Antibody Fv variants against the exodeoxyribonuclease VII small subunit

The target was the exodeoxyribonuclease VII small subunit from Gammaproteobacteria: MSRDTYEANIAFIEQTVKRLERNEVSIDELETLAREFADARKFCADRLTRIESVVQATLGAEEDQSGERT

The starting binder was an antibody Fv: VH: EVQLVQSGAEVKKPGSSVKVSCKASGGSIRVYAYSWVRQAPGQGLEWMGVIEPLFGKTNYAQKFQGRVTITADESTSTAYMELSSLRSEDTAVYYCARQAPFDFALMSWGQGTLVTVSS VL: NFMLTQPHSVSESPGKTVTISCTRSSGFILFAPVQWYQQRPGSAPTTVIYEGTKRPSGVPDRFSGSIDSSSNSASLTISGLKTEDEADYYCQSEDSSTGHIVFGGGTKLTVL

Predicted starting complex, target first:
Amino acid sequence: MSRDTYEANIAFIEQTVKRLERNEVSIDELETLAREFADARKFCADRLTRIESVVQATLGAEEDQSGERT
Amino acid sequence: EVQLVQSGAEVKKPGSSVKVSCKASGGSIRVYAYSWVRQAPGQGLEWMGVIEPLFGKTNYAQKFQGRVTITADESTSTAYMELSSLRSEDTAVYYCARQAPFDFALMSWGQGTLVTVSS
Amino acid sequence: NFMLTQPHSVSESPGKTVTISCTRSSGFILFAPVQWYQQRPGSAPTTVIYEGTKRPSGVPDRFSGSIDSSSNSASLTISGLKTEDEADYYCQSEDSSTGHIVFGGGTKLTVL
């Protein structure tokens, strides 16, 4: 099952924490859920760092552009 | 690779406050989290709290709630930890450490700042 | 919160293998992977294992981490012990519900 968006992965992380707090995770699914949980956290981390890189590149390009052509 | 460079050692009197800085070289601090960890002489590591600058969120260990304030200045890539109402048992080395977002691994550590609280 | 329990000290001879345990008192260790930090005397900690089993760049492959979900514990194993491995070792995990970081009490490794 794939989660393609930042929001979907955040929702999955939050819901998984709630299921764990409520003892709603069966022993049979525990290892698979833990792997998916780690993947979702990594997806969100990678997405945030990628967005920050684009924002920094855009700010640099705007500065260069202002000096480039009149 | 980030370097975390902390402010120098401080000697403080009981009842005062101390503010330790942690400058991150090599990029923006906005998307990372910064924890503060202290170590009293001969003791283990003790987590104090964390800031997530992107979300403006802080989270403090219960023991320090009400005495610790962690802030960040994104324009200077610097995190700060302020501890108030100092006591002699606050004498320790204070470390900053960086985490990726949604990650609790402290992958980069500052060199440490000795804070001595004595009359 | 929960506790991470480590032995106070371990010792072993150069060239041998040592294992340092870290047991989590509540919650599932699988959802809060354990980090291990090395601290030599007078120095800041450095990360030797993250996410239970992974080594940061520059950490020798004689350092390894493992997780045992059935005992809710993590282990740091150092093979081919060298005298420079003499240090304090801390395990660390988090409370998923509060986001608080918790360290073990630390283990002093002596290489005799």
């Amino acid at each position: 099952m794939s989660r393609d968006t930042y929001e979907a992965n955040i929702a999955f992380i939050e819901q998984t924490v709630k299921r764990l707090e409520r003892n709603e995770v069966s022993i049979d699914e525990l290892e698979t859920l833990a792997r998916e949980f780690a993947d979702a956290r990594k997806f969100c981390a990678d997405r945030l760092t990628r967005i920050e890189s684009v924002v920094q590149a855009t700010l640099g390009a705007e500065e260069d552009q202002s000096g480039e052509r009149t | 690779e980030v370097q975390l460079v902390q402010s120098g050692a401080e000697v403080k009197k009981p009842g005062s406050s101390v503010k330790v800085s942690c400058k991150a070289s090599g990029g923006s601090i906005r998307v990372y989290a910064y924890s503060w960890v202290r170590q009293a002489p001969g003791q283990g590591l003790e987590w104090m709290g964390v800031i997530e600058p992107l979300f403006g969120k802080t989270n403090y260990a219960q023991k320090f709630q009400g005495r610790v304030t962690i802030t960040a200045d994104e324009s200077t890539s610097t995190a700060y930890m302020e501890l108030s109402s100092l006591r002699s048992e606050d004498t320790a080395v204070y470390y900053c450490a960086r985490q990726a977002p949604f990650d609790f691994a402290l992958m980069s550590w500052g060199q440490g700042t000795l804070v001595t609280v004595s009359s | 919160n929960f506790m991470l329990t480590q032995p106070h000290s371990v010792s072993e001879s150069p060239g041998k293998t040592v294992t340092i345990s870290c047991t989590r008192s509540s919650g599932f260790i699988l959802f809060a992977p354990v980090q291990w930090y090395q601290q030599r005397p007078g120095s800041a900690p450095t990360t030797v294992i993250y996410e239970g089993t992974k080594r940061p760049s520059g950490v020798p492959d004689r350092f390894s981490g493992s997780i045992d979900s059935s005992s809710n514990s993590a282990s740091l194993t150092i093979s081919g012990l060298k005298t420079e491995d003499e240090a304090d070792y801390y395990c660390q995990s988090e409370d998923s519900s509060t986001g608080h970081i918790v360290f073990g009490g630390g283990t002093k490794l002596t290489v005799l």

Binder residues carry the prefix H: (heavy chain) or L: (light chain), while target residues have none, and numbering is sequential along each chain. The site was helical. In the starting model, the heavy chain covered Tyr6, Ile10 and a stretch from Arg41 to Glu52. The light chain lay across a largely nonpolar patch comprising Leu20, Leu30, Leu33, Ala34 and Phe37, and also reached Glu21, Glu31 and Arg41.

However plausible, all structures and binding effects described here were computed, not measured. Each design was made from, and compared with, the best one so far, called the template.

1. The swap L:F28L gave a poorer predicted binder than the starting template. In CDR-L1, L:Phe28 had rested against Leu20 and Leu30. Leucine kept the position hydrophobic, but the variant could not be placed reliably on the target, so the contacts did not explain the decline.

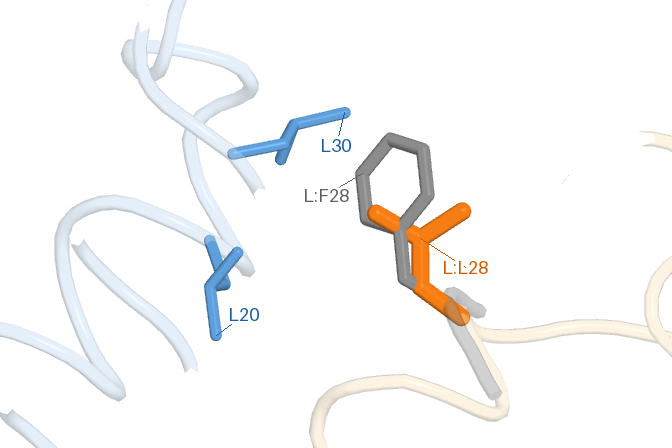
L:F28L beside Leu20 and Leu30, with the old side chain in gray, the new one in orange and target residues in blue. Only one of the repeated predictions is pictured each time, with dashes for its possible hydrogen bonds; the description keeps to bonds found in a majority of the models.

2. The paired swaps H:F102R/L:S97H scored below the template. H:Phe102 of CDR-H3 had contacted Tyr6, Ile10, Arg41, Cys44, Ala45 and Leu48, with a backbone hydrogen bond to Arg41, while L:Ser97 had touched Glu21. No dependable pose emerged for the variant. A positive charge would plausibly be unwelcome on a mostly nonpolar surface beside Arg41, although the effects of the two swaps could not be separated.

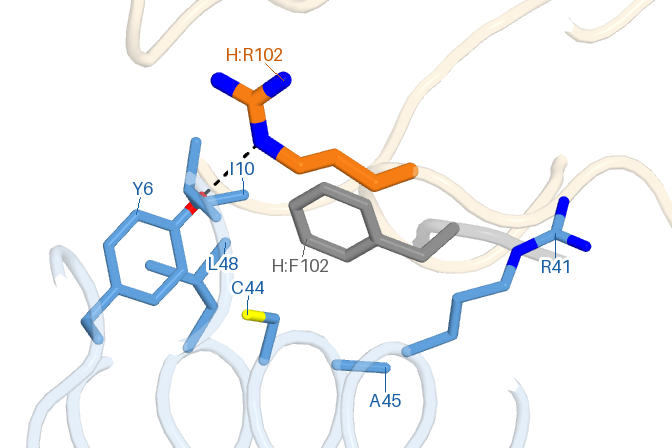
H:F102R with Tyr6, Ile10, Arg41, Cys44, Ala45 and Leu48.

3. With H:L54M, the design was superior by the score and became the template. This CDR-H2 position lay against Leu48 both before and after the swap. The unbranched, more flexible methionine may have fitted the surface more easily, but no new contact accounted for the gain.

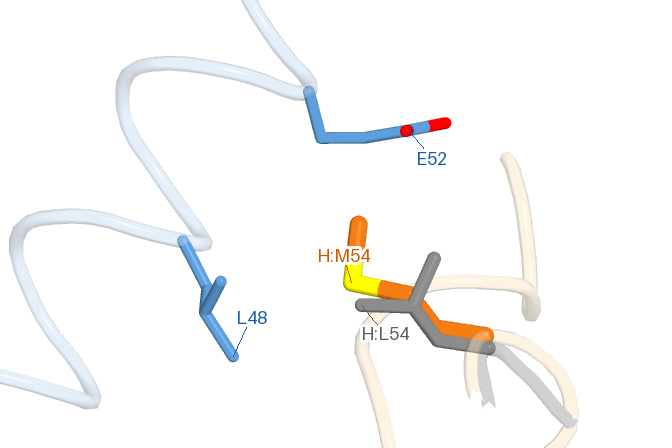
H:L54M near Leu48 and Glu52.

4. H:F102S scored far below the new template. The phenylalanine ring had spanned the surface from Tyr6 and Ile10 to Arg41, Cys44, Ala45 and Leu48, and without it the complex could not be modelled with confidence. Serine was probably too small and polar to cover this region.

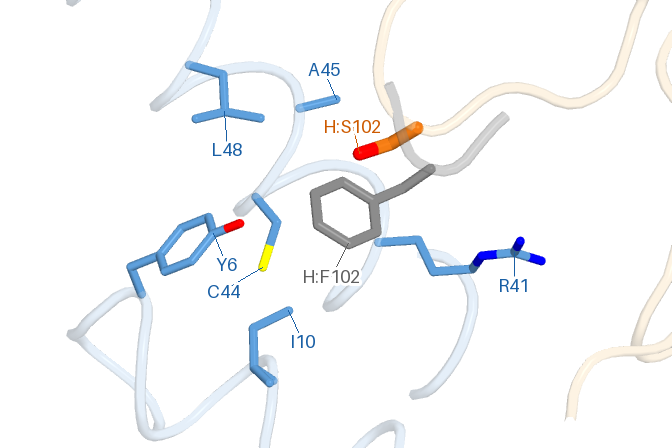
H:F102S among Tyr6, Ile10, Arg41, Cys44, Ala45 and Leu48.

5. The combination H:I29F/H:D103L was a better predicted binder, and both swaps were carried forward. Neither residue at H:29 touched the target consistently. H:Asp103 had also lacked a stable contact, whereas H:Leu103 lay against Arg41, Lys42 and Ala45, presumably using the aliphatic stems of the two basic side chains. Elsewhere, H:Val31, H:Tyr32 and H:Pro101 all gained contact with Thr49. In exchange, H:Ser28 lost its hydrogen bond to Glu52, H:Met54 left Leu48 and H:Phe102 left Ala45. The leucine offered the more visible explanation, but an indirect effect of H:Phe29 on CDR-H1 could not be excluded.

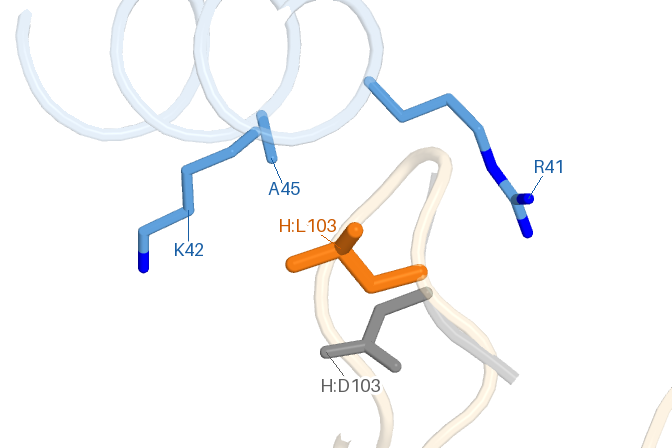
H:D103L with Arg41, Lys42 and Ala45.

6. L:S96L scored above the template and was retained. In CDR-L3, serine had only grazed Val17 and Phe37, while leucine packed against both. Fuller burial of these hydrophobic residues seemed to outweigh the loss of packing between the neighbouring L:Ser97 and Glu21.

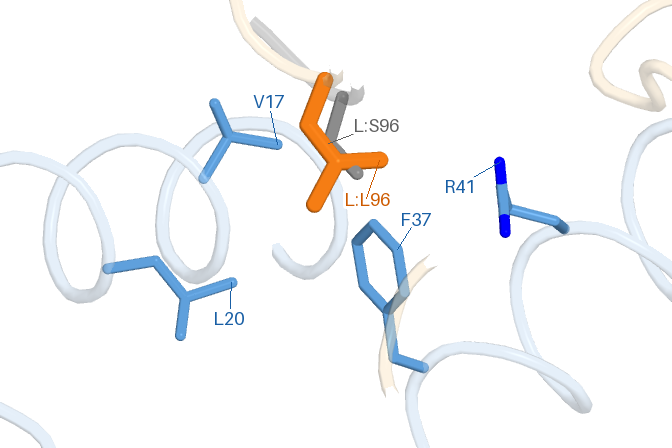
L:S96L with Val17, Leu20, Phe37 and Arg41.

7. The design carrying L:F28V scored about level with the template, which was kept. Valine preserved the contact with Leu30 but no longer reached Leu20, suggesting that the ring was dispensable in this background. Since leucine had fared worse on an earlier template, side-chain size gave no simple rule here.

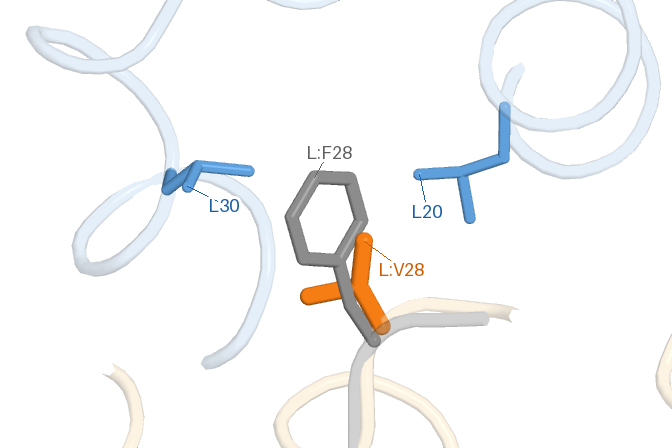
L:F28V beside Leu20 and Leu30.

8. H:V31I was inferior by the score. In CDR-H1, valine had touched Leu48, Thr49 and Glu52, but isoleucine lost Leu48. H:Tyr32 and H:Pro101 also parted from Thr49, although H:Ser28 regained its hydrogen bond to Glu52. The added bulk may have disturbed a close fit shared by CDR-H1 and CDR-H3.

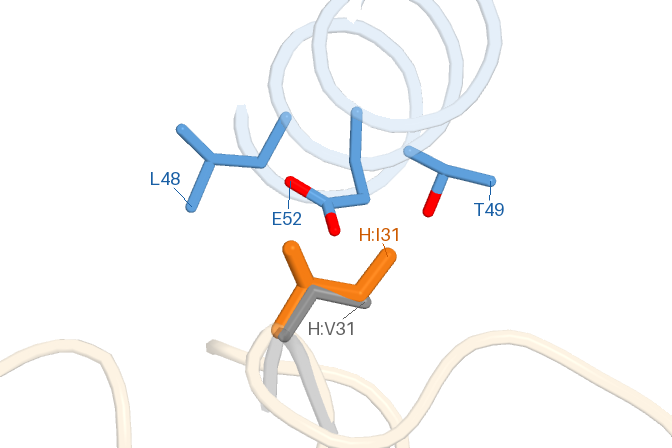
H:V31I with Leu48, Thr49 and Glu52.

9. Together, H:L103T/L:F31A produced a far poorer predicted binder. H:Leu103 had rested on Arg41 and Ala45. L:Phe31 had covered Thr16, Leu20, Leu30, Leu33, Ala34 and Phe37 and formed a backbone hydrogen bond to Arg41. The variant had no reliable binding geometry. Removing hydrophobic bulk from both chains was the likely cause, but the share of each swap remained unknown.

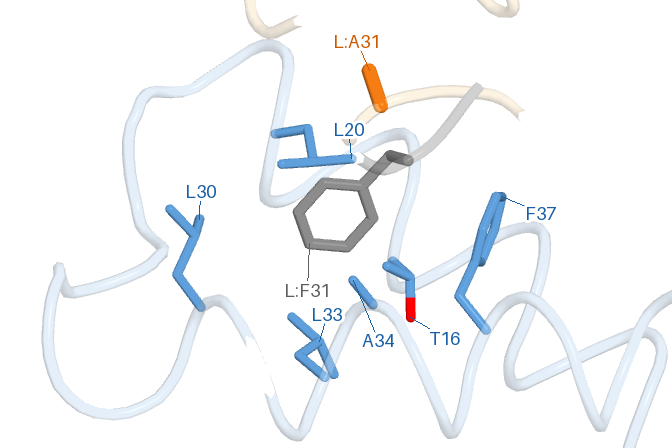
L:F31A, with the variant laid onto the template's pose, among Thr16, Leu20, Leu30, Leu33, Ala34 and Phe37.

10. H:V31S/L:A32D scored far below the template. H:Ser31 kept Thr49 and Glu52 and formed hydrogen bonds to the latter, but gave up Leu48. L:Asp32, like the alanine before it, only brushed Arg41 and made no salt bridge. H:Arg30 traded its salt bridge with Glu52 for a backbone hydrogen bond, L:Phe31 lost Thr16, and L:Ser97 lost a hydrogen bond to Glu21. Meanwhile, Arg41 gained a backbone hydrogen bond with H:Phe102 and contact with H:Phe104. The new interactions apparently did not repay the lost packing and charge pairing, though neither swap could be blamed alone.

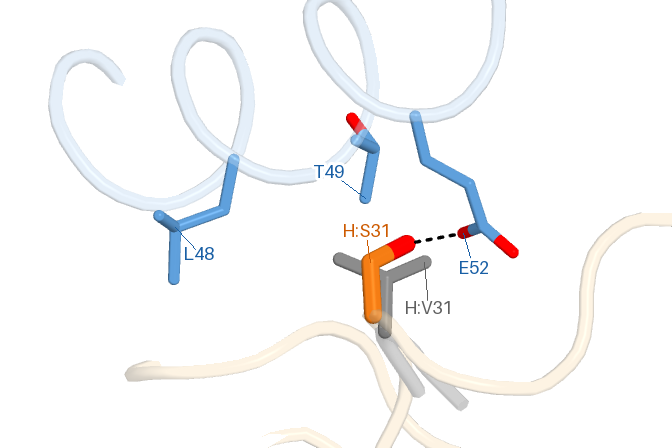
H:V31S with Leu48, Thr49 and Glu52.

11. H:F102I left the score essentially unchanged and was not adopted. Isoleucine maintained the contacts with Tyr6, Arg41 and Cys44 while losing Ile10 and Leu48. Set against the serine result, this suggested that the position needed a sizeable hydrophobic group, though not necessarily an aromatic one.

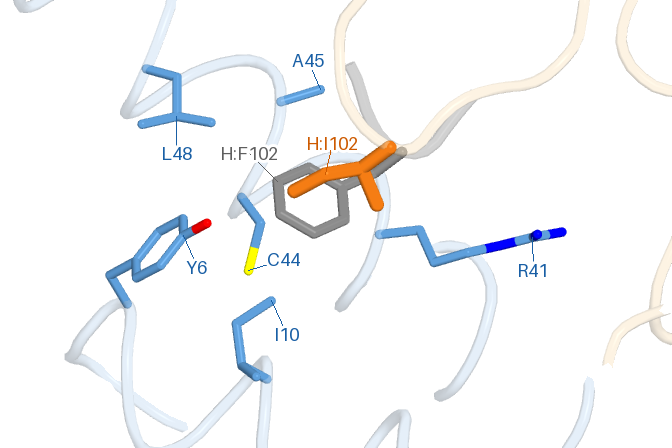
H:F102I among Tyr6, Ile10, Arg41, Cys44, Ala45 and Leu48.

12. The swap L:L96F made a poorer predicted binder. Phenylalanine touched Leu20 in place of Val17 and Phe37. L:Phe31 lost Thr16, L:Ser97 exchanged its hydrogen bond to Glu21 for simple packing, and H:Met54 gained contact with Glu52. The rigid ring was perhaps too large for the space that leucine had filled.

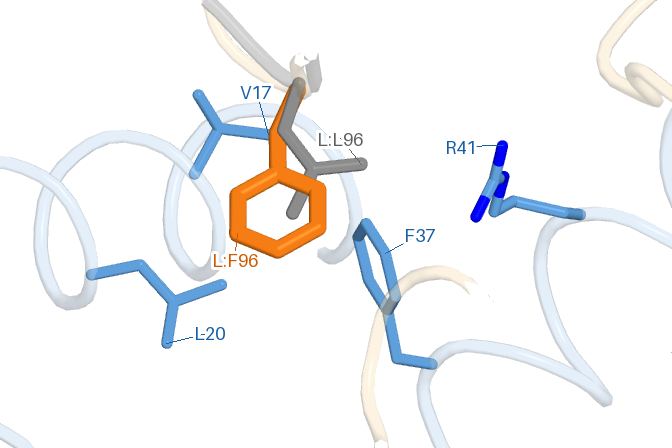
L:L96F with Val17, Leu20, Phe37 and Arg41.

13. With L:L30K, the design was far inferior by the score. L:Leu30 of CDR-L1 had lain against the target's own Leu30, along with Glu31 and Ala34, and the lysine variant could not be positioned with any certainty. Although Glu31 offered an opposite charge, nonpolar packing appeared to matter more at this spot.

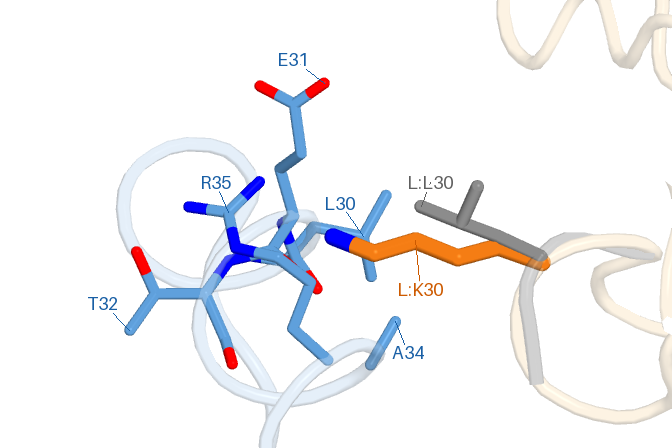
L:L30K, with the variant laid onto the template's pose, beside target Leu30, Glu31, Thr32, Ala34 and Arg35.

14. L:E94V scored below the template. L:Glu94 of CDR-L3 had formed a salt bridge with Arg41, whereas valine made no lasting contact. Arg41 paired with L:Glu51 instead, and gained a backbone hydrogen bond with H:Phe102 and packing with H:Phe104. The hydrogen bonds from L:Phe31 to Arg41 and from L:Ser97 to Glu21 disappeared. This rearranged network seemed an incomplete substitute for the original.

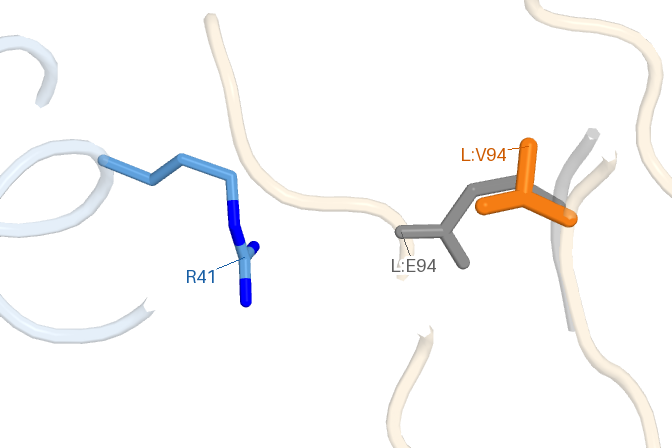
L:E94V beside Arg41.

15. H:F102L was comparable to the template as a predicted binder, and phenylalanine stayed. Leucine held Ile10 and Cys44 but not Tyr6, Arg41 or Leu48, while H:Met54 picked up Glu52. As with isoleucine, partial coverage by a large nonpolar side chain appeared sufficient.

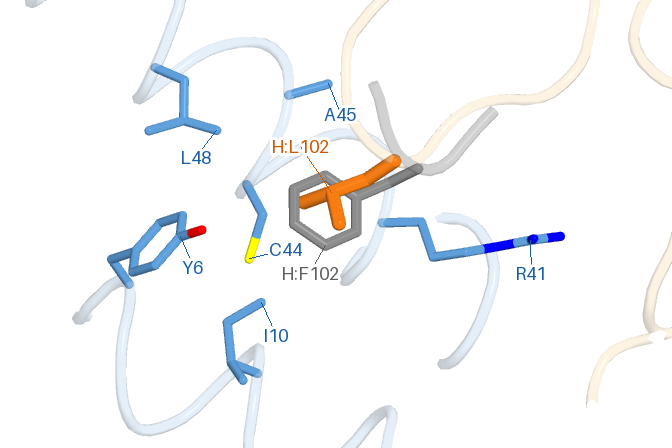
H:F102L among Tyr6, Ile10, Arg41, Cys44, Ala45 and Leu48.

The best overall was design 6, which carried H:I29F/H:L54M/H:D103L/L:S96L, scored far above the start and had a confidently predicted interface: VH: EVQLVQSGAEVKKPGSSVKVSCKASGGSFRVYAYSWVRQAPGQGLEWMGVIEPMFGKTNYAQKFQGRVTITADESTSTAYMELSSLRSEDTAVYYCARQAPFLFALMSWGQGTLVTVSS VL: NFMLTQPHSVSESPGKTVTISCTRSSGFILFAPVQWYQQRPGSAPTTVIYEGTKRPSGVPDRFSGSIDSSSNSASLTISGLKTEDEADYYCQSEDLSTGHIVFGGGTKLTVL

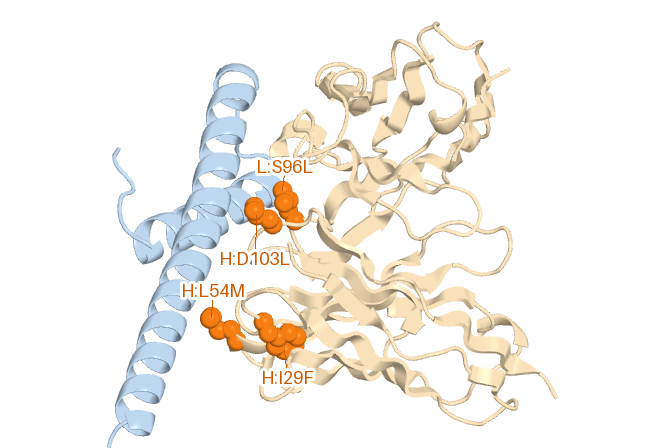
The final complex, with the target in pale blue, the binder in pale orange and side chains that differ from the start as orange spheres.

Taken together, the predictions favored hydrophobic coverage by both chains, supported by salt bridges. On the heavy chain, H:102 called for a large nonpolar residue near Cys44, with phenylalanine, isoleucine and leucine about equal. Valine was preferred at H:31, against Leu48, Thr49 and Glu52. Leucine at H:103, over Arg41 and Ala45, was favored in combination with H:Phe29, and methionine was favored at H:54 although it had no steady contact in the final model. On the light chain, L:Leu30, L:Phe31 and L:Leu96 covered the nonpolar surface that included Val17, Leu30 and Phe37, while L:28 accepted phenylalanine or valine. The best model also paired L:Glu94 with Arg41 and H:Arg30 with Glu52, though only the former was tested directly. The predictions disfavored designs that put charged or small residues at the hydrophobic positions, enlarged H:Val31 or L:Leu96, or removed the acidic side chain at L:94.